Designing a minibinder against an acyltransferase

The target was an acyltransferase, possibly a single domain of a larger protein. Its site was a largely helical surface mixing small and hydrophobic side chains with polar and charged ones.

Target sequence: MKVAVIQMVSSTSLSSNLAQAADLLHQAALGGAELAVLPEYFCLMGQHDADKLGIAEPFGQGPLQQFLAETARAEGLWLVGGTIPLRADGADVATAPERVFNASLAFSPDGACMARYHKIHLFRFDNGTERYDESAVLEAGSEPVTFDLDSRDGHVWRIGMSVCYDMRFPELYRAYADAGVHLLLAPSAFTYTTGQAHWEVLLRARAIENLAFVAAAAQGGQHHNGRQTWGQAMLIDPWGQVLAQRAQQAGVVLTELDFELLTACRSRLPALAHRVL

Starting 67-residue binder: MDEEEEKRRKNFQYYAFLIKIFESLPSKDWAEMIKKLLKMLRKRLKSFGDYLSSRRRRRRRRRRRRR

Co-folded model of the target and the binder:
């Protein structure tokens, strides 16, 4: 299965970011991608954390979901839409505007939504002098989510969904190993400093310990809102080898994922069958 | 209609859809949006122009060989 992970330097402009995402997804399709993954917050790296509340959509409606569905159909891609701000089911602006998830949606090439994942582990930091709390704006999800991709390669790929900060919590990826996942997704917007120290080693560890592929789309550059993100969007095999990567700036990272390599790795080192816990 | 013409038709339909989506966004930066859309459209038209130029060069080479 040929997989693309998209790297972006999303701005404070929704229209600019959607146009850039559309262009990069077209490049991925021309490169023969079957699955493309956008980064966390692909649509908006806002000036203020609360800006995402102003663009939040109810599930099944809105321009961001319409963009993802129609782009998946038009390009003939399976599309994981990084993340968008998504309202809780049954919530509307008048009654529960504050219940918003950091949500990753998967679309088939027919434009159908096949999966919805709400980021489980929200970023929190308080050292007594600085405080950052993603949960002040967003609600945490609670459910691991998988979807099945019937590939042109003749295999059915089971795909496990995650977002950015989730990768620090190995128990989520172990739940995916138990579910028979072949490919772990990690669309992210890692800070430059922690990304430099932790990004690659965490992703490679998740691939190695679960004998699975990892596909990580990333924000990677200097943003108009003043933030700097690490980038290094990458594709990793079940042996922990980095197959392809991009250091900085917007672009497409594209490679072939070989299902038979996963089978061979799991046969050569059947560590998943040796688990006690 | 051949596959290339059908692809071009689908591309123009998609760009018409993108314009509709961008009109519904809370953003008000129409000038930047239009610039980006025109740039994307030029890339696709350039690919078509390169195709036509390539066919014209092949016809010129065939006429030279006949002489």
């Amino acid at each position: 299965m040929k997989v693309a992970v998209i790297q972006m330097v999303s701005s404070t402009s929704l229209s600019s970011n959607l146009a850039q995402a559309a262009d990069l997804l077209h490049q991925a399709a021309l490169g023969g991608a079957e699955l493309a993954v956008l980064p966390e917050y692909f649509c908006l790296m806002g000036q203020h954390d609360a800006d995402k509340l102003g663009i939040a959509e109810p599930f099944g409606q809105g321009p961001l979901q319409q963009f993802l569905a129609e782009t998946a159909r038009a390009e003939g891609l399976w599309l994981v839409g990084g993340t968008i701000p998504l309202r809780a089911d049954g919530a509307d602006v008048a009654t529960a505007p504050e219940r918003v998830f950091n949500a990753s949606l998967a679309f088939s090439p027919d434009g159908a939504c096949m999966a919805r994942y709400h980021k489980i582990h929200l970023f929190r930091f308080d050292n007594g002098t600085e405080r950052y709390d993603e949960s002040a704006v967003l609600e945490a999800g609670s459910e691991p989510v998988t979807f099945d991709l019937d590939s042109r390669d003749g295999h059915v790929w089971r795909i496990g969904m995650s977002v950015c900060y989730d990768m620090r919590f190995p128990e989520l990826y172990r739940a995916y190993a138990d579910a028979g996942v072949h490919l772990l997704l990690a669309p992210s917007a890692f800070t430059y400093t922690t990304g430099q120290a932790h990004w690659e080693v965490l992703l490679r560890a998740r691939a190695i310990e679960n004998l699975a592929f990892v596909a990580a789309a990333a924000q990677g550059g200097q943003h108009h809102n003043g933030r700097q993100t690490w980038g290094q969007a990458m594709l990793i095999d079940p042996w922990g080898q980095v197959l392809a990567q991009r250091a900085q700036q917007a672009g497409v990272v594209l490679t072939e994922l070989d299902f038979e390599l996963l089978t061979a790795c799991r046969s050569r080192l059947p560590a998943l069958a040796h688990r006690v816990l | 209609m051949d596959e290339e013409e059908e692809k071009r038709r689908k591309n123009f339909q998609y760009y018409a859809f993108l314009i509709k989506i961008f009109e519904s966004l809370p953003s008000k930066d129409w000038a930047e949006m239009i610039k980006k859309l025109l740039k994307m459209l030029r890339k696709r038209l350039k690919s078509f122009g390169d195709y036509l130029s390539s066919r014209r060069r092949r016809r010129r080479r065939r006429r030279r060989r006949r002489r």

Every structure and binding change here was computed by a model, and none was measured. The starting design had no reliable pose on the target, and each round made its swaps on the current lead.

1. F to N at position 17 and M to L at position 40 sent computed binding sharply up. A defined complex appeared, in which binder N17, on the first helix, hydrogen-bonded to target E70, while binder L40, on the second, lay against target A22 and D23. An amide suits an exposed carboxylate and leucine can cover a small alanine, so either may have helped. Both were carried forward.

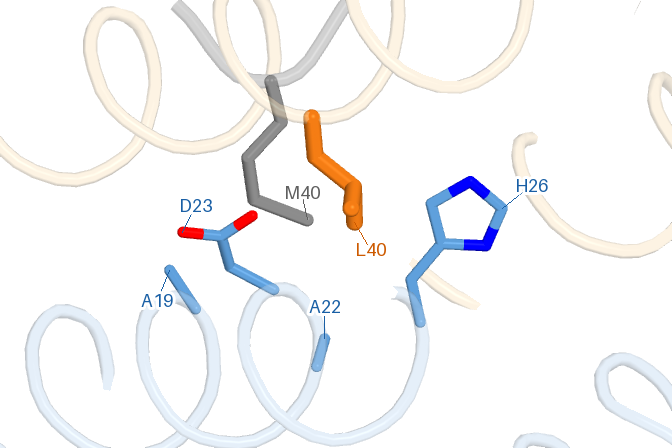
M to L at position 40 near target A19, A22, D23 and H26, with the old side chain gray, the new one orange and target residues blue. These views use one predicted model apiece and draw its polar contacts as dashes; the text goes by what most predictions agree on, which may be fewer bonds.

2. With K to R at position 7, N to K at position 17 and S to H at position 47, computed binding held level. Binder K17 traded the hydrogen bond to target E70 for a salt bridge, but sat near the like charge of target R73. Binder H47 kept serine's contact with target L30 and lost its hydrogen bond to H26. Position 7 had no lasting contact either way. The lead stood.

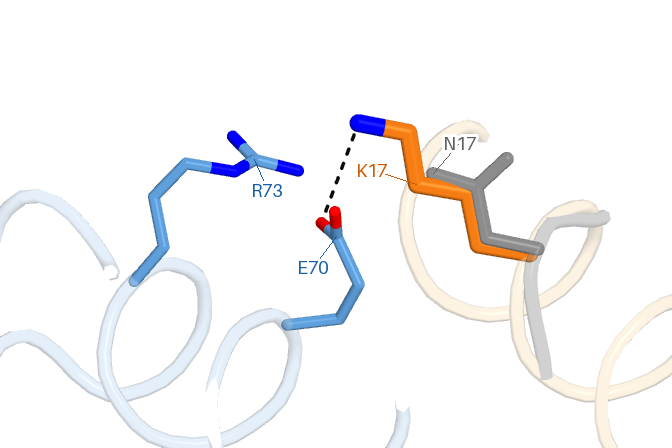
N to K at position 17, with target E70 and R73.

3. Computed binding fell steeply after E to F at position 32 and L to V at position 40, and no reliable pose remained. Binder E32 had only grazed target S16, whereas L40 had covered target A22 and D23. Valine is shorter and less comfortable in a helix, a plausible cost, though the phenylalanine could also be responsible.

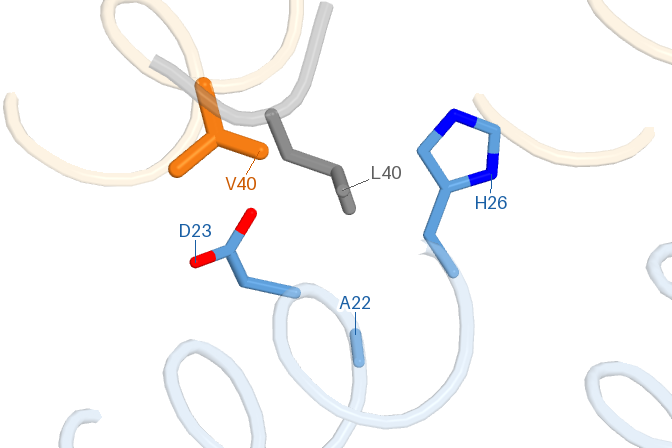
L to V at position 40, beside target A22, D23 and H26.

4. F to Y at position 22, L to I at position 25 and R to P at position 44 drove computed binding far down. The complex became uncertain. Binder F22 had rested on target S15, L18 and A19, and the binder's loop residue L25 on target L14, S15, L18 and P63. Binder R44 had hydrogen-bonded to target H26 and formed a salt bridge with E75. Proline can do neither and disrupts helices, making it one suspect among the three.

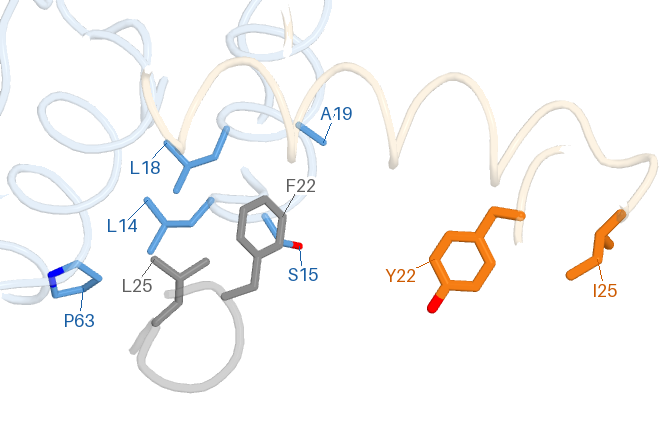
L to I at position 25 and F to Y at position 22, laid onto the earlier pose near target L14, S15, L18, A19 and P63.

5. K to N at position 36, L to E at position 38 and F to D at position 48 raised computed binding greatly. Where binder K36 had leaned on target A19, N36 nestled against target S15 and S16, hydrogen-bonding to S15. Binder D48 gained a hydrogen bond to target H26, which binder S47 gave up, and position 38 stayed off the interface. Binder E32 also bonded to target S13, and binder Y51 met target L30. Short polar side chains probably suited these polar partners. This became the current lead.

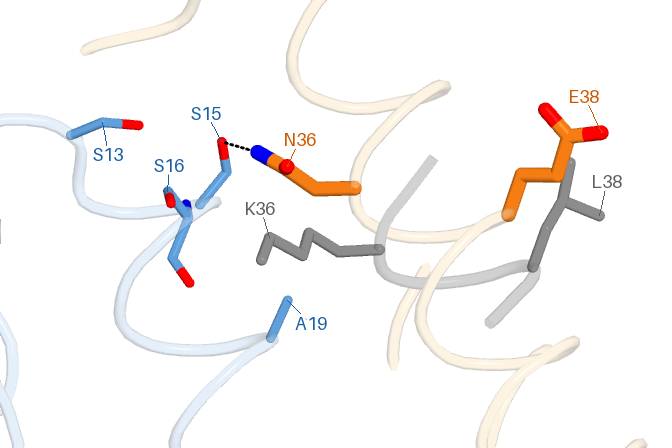
K to N at position 36 and L to E at position 38, with target S13, S15, S16 and A19.

6. N to K at position 17, S to H at position 47 and R to G at position 61 left computed binding about the same. Binder K17 again paired with target E70, close to R73. Binder H47 hydrogen-bonded to target D23 and Q27, where serine had made only glancing contacts, but binder K43 lost its salt bridge to D23. Position 61 remained uninvolved. Gains and losses may have cancelled, and none of the swaps was kept.

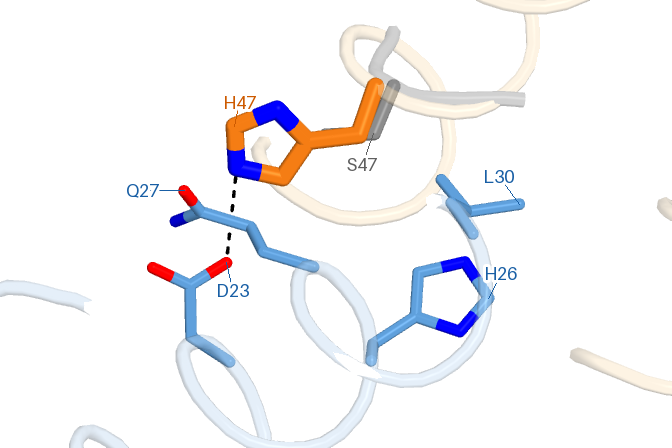
S to H at position 47, among target D23, H26, Q27 and L30.

7. A large drop in computed binding followed F to W at position 22, E to K at position 32 and D to Y at position 48. The binder had no dependable placement. Tryptophan may have been too bulky for phenylalanine's spot on target S15, L18 and A19, while the other swaps removed the acids that bonded to target S13 and H26.

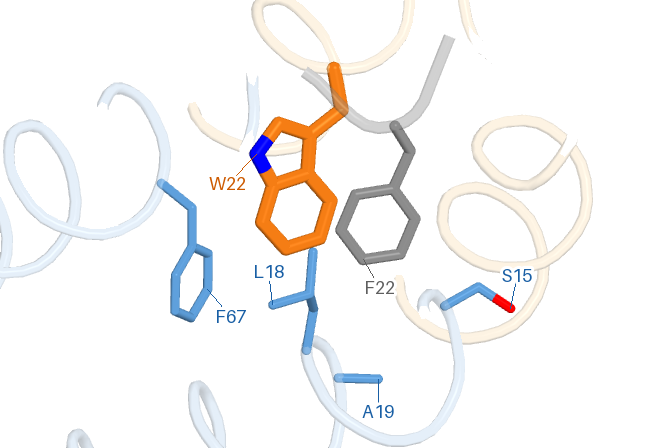
F to W at position 22, near target S15, L18, A19 and F67.

8. N to K at position 17 and S to H at position 47, on their own, made no real difference to computed binding. The lysine formed its salt bridge with target E70, and the histidine reached target D23 and Q27. Even with no close approach to target R73, these contacts brought no net benefit, so the lead was unchanged.

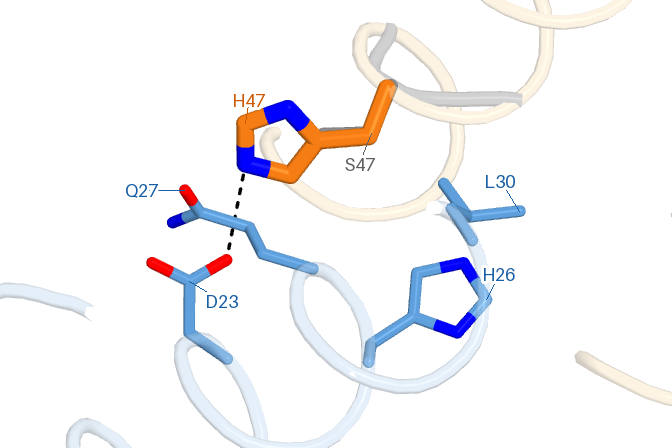
S to H at position 47, facing target D23, H26, Q27 and L30.

9. N to K at position 36, L to Y at position 40 and D to P at position 48 pushed computed binding steeply down. No trustworthy pose emerged. The swaps removed the side chains bonded to target S15 and H26 and put a large ring where leucine had fitted against target A19, A22 and D23. Lysine at 36 had allowed a pose earlier, so it was probably not the sole cause.

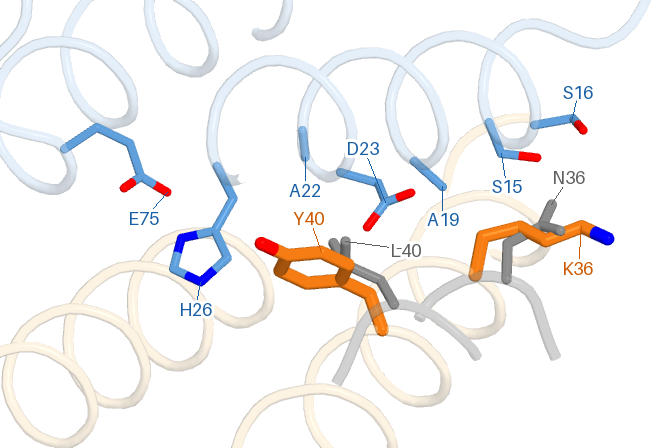
L to Y at position 40 and N to K at position 36, with target S15, S16, A19, A22, D23 and H26.

10. After P to K at position 26 and N to H at position 36, computed binding went down heavily. The pose was again unresolved. Binder P26 had touched target L14 and I55, and its rigid ring may have shaped the loop between the binder's helices. Histidine may also have fitted target S15 and S16 less well than asparagine.

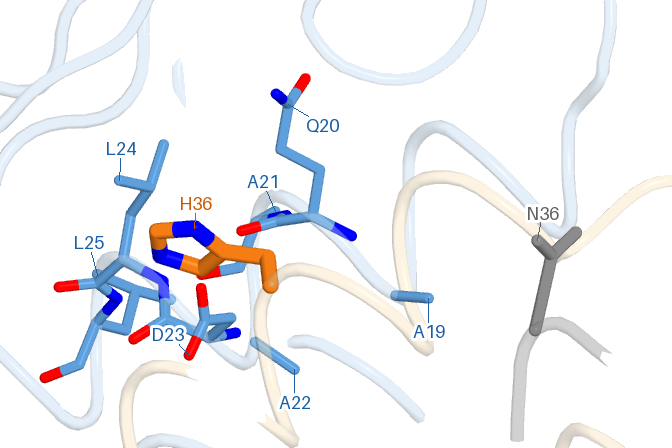
N to H at position 36, laid onto the earlier pose near target A19, A22 and D23.

11. L to K at position 25, L to I at position 40 and Y to K at position 51 cut computed binding severely. The model could not place the binder with confidence. Lysines replaced side chains that had covered target L14, L18, P63 and L30, nonpolar surfaces ill suited to a charge. Isoleucine, like valine, branches near the backbone and may have fitted position 40 poorly.

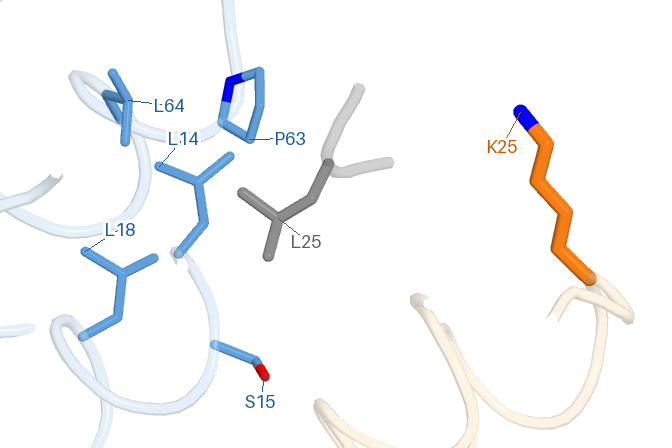
L to K at position 25, laid onto the earlier pose beside target L14, S15, L18, P63 and L64.

12. Computed binding went up with K to R at position 7, S to K at position 24 and A to E at position 31. Binder S24 had merely brushed target P63 and Q66, whereas K24 settled against P63, presumably through its long hydrocarbon stem. Position 7 skimmed target L30 before and after, and position 31 made no lasting contact, so the contacts explain the gain only in part. All three joined the current lead.

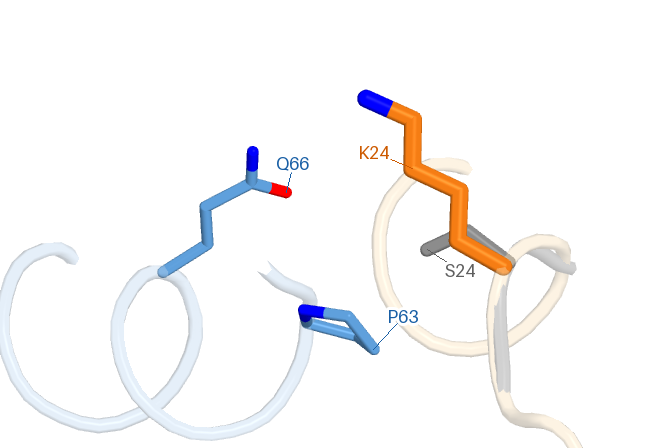
S to K at position 24, with target P63 and Q66.

13. K to A at position 28 and S to H at position 47 left computed binding essentially flat. The binder's loop position 28 had no persistent contact in either form. Binder S47 already hydrogen-bonded to target Q27, and histidine's extra bond to target D23 brought no evident advantage. Neither swap was kept.

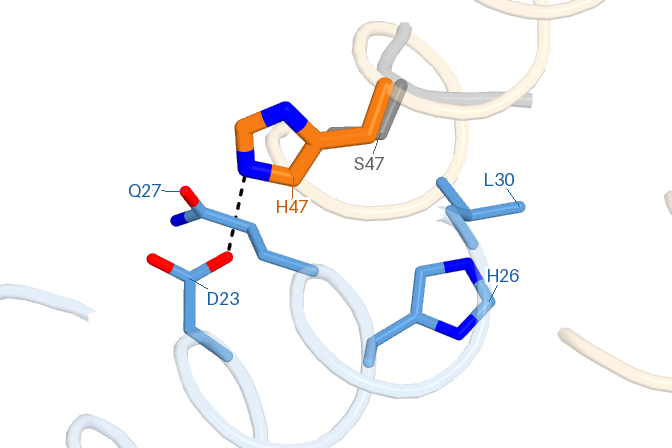
S to H at position 47, alongside target D23, H26, Q27 and L30.

14. K to A at position 24, N to L at position 36 and D to R at position 48 took computed binding far down. A pose survived, with binder A24 still touching target P63 and binder L36 lying on target S15, S16 and A19. However, hydrogen bonds from binder positions 32, 36, 47 and 48 to target S13, S15, Q27 and H26 all disappeared. Binder Y14 also left target A22, while binder F22 gained target A19. The added nonpolar contact apparently could not replace the polar network.

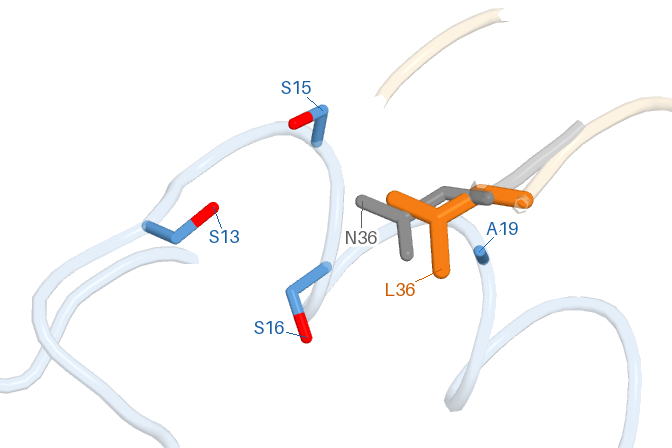
N to L at position 36, with target S13, S15, S16 and A19.

The best design came from round 12, with a confidently modelled interface and computed binding far above the start.

Final sequence: MDEEEERRRKNFQYYANLIKIFEKLPSKDWEEMIKNLEKLLRKRLKSDGDYLSSRRRRRRRRRRRRR

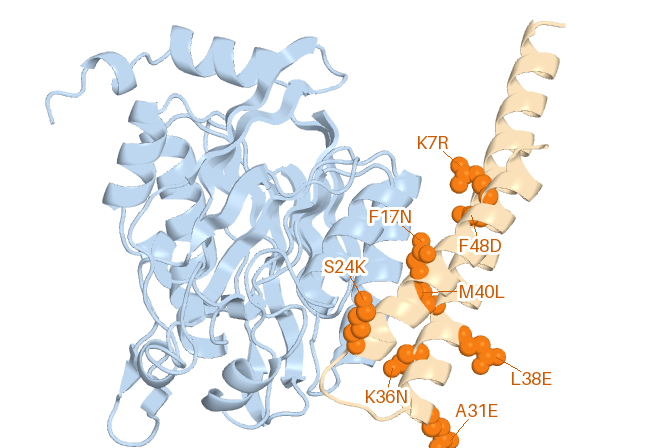
The final complex, with the target pale blue, the binder pale orange and side chains that differ from the start as orange spheres.

The predictions favor a nonpolar center ringed by polar contacts, though swaps came in groups and individual roles remain inferences. Binder L18, I21, F22, L25 and P26 covered the patch formed by target L14, L18, I55, P63 and F67, with binder K24 also on P63. Binder Y14 lay across target A22 and A74 and hydrogen-bonded to T71. Leucine was favored at binder position 40, over target A22 and D23, and binder Y51 covered target L30.

Around that center, the predictions favor short hydrogen-bonding side chains: binder N17 for target E70, N36 for S15, and D48 for H26, joined by binder E32 at target S13. Binder K43 and R44 supplied positive charges for target D23 and E75. Lysine at binder position 17 and histidine at 47 were tolerated without gain. The predictions argue against prolines in the second helix, charges on the nonpolar patch, larger rings at 22, replacing leucine at 40, and giving up the hydrogen bonds at 36 and 48.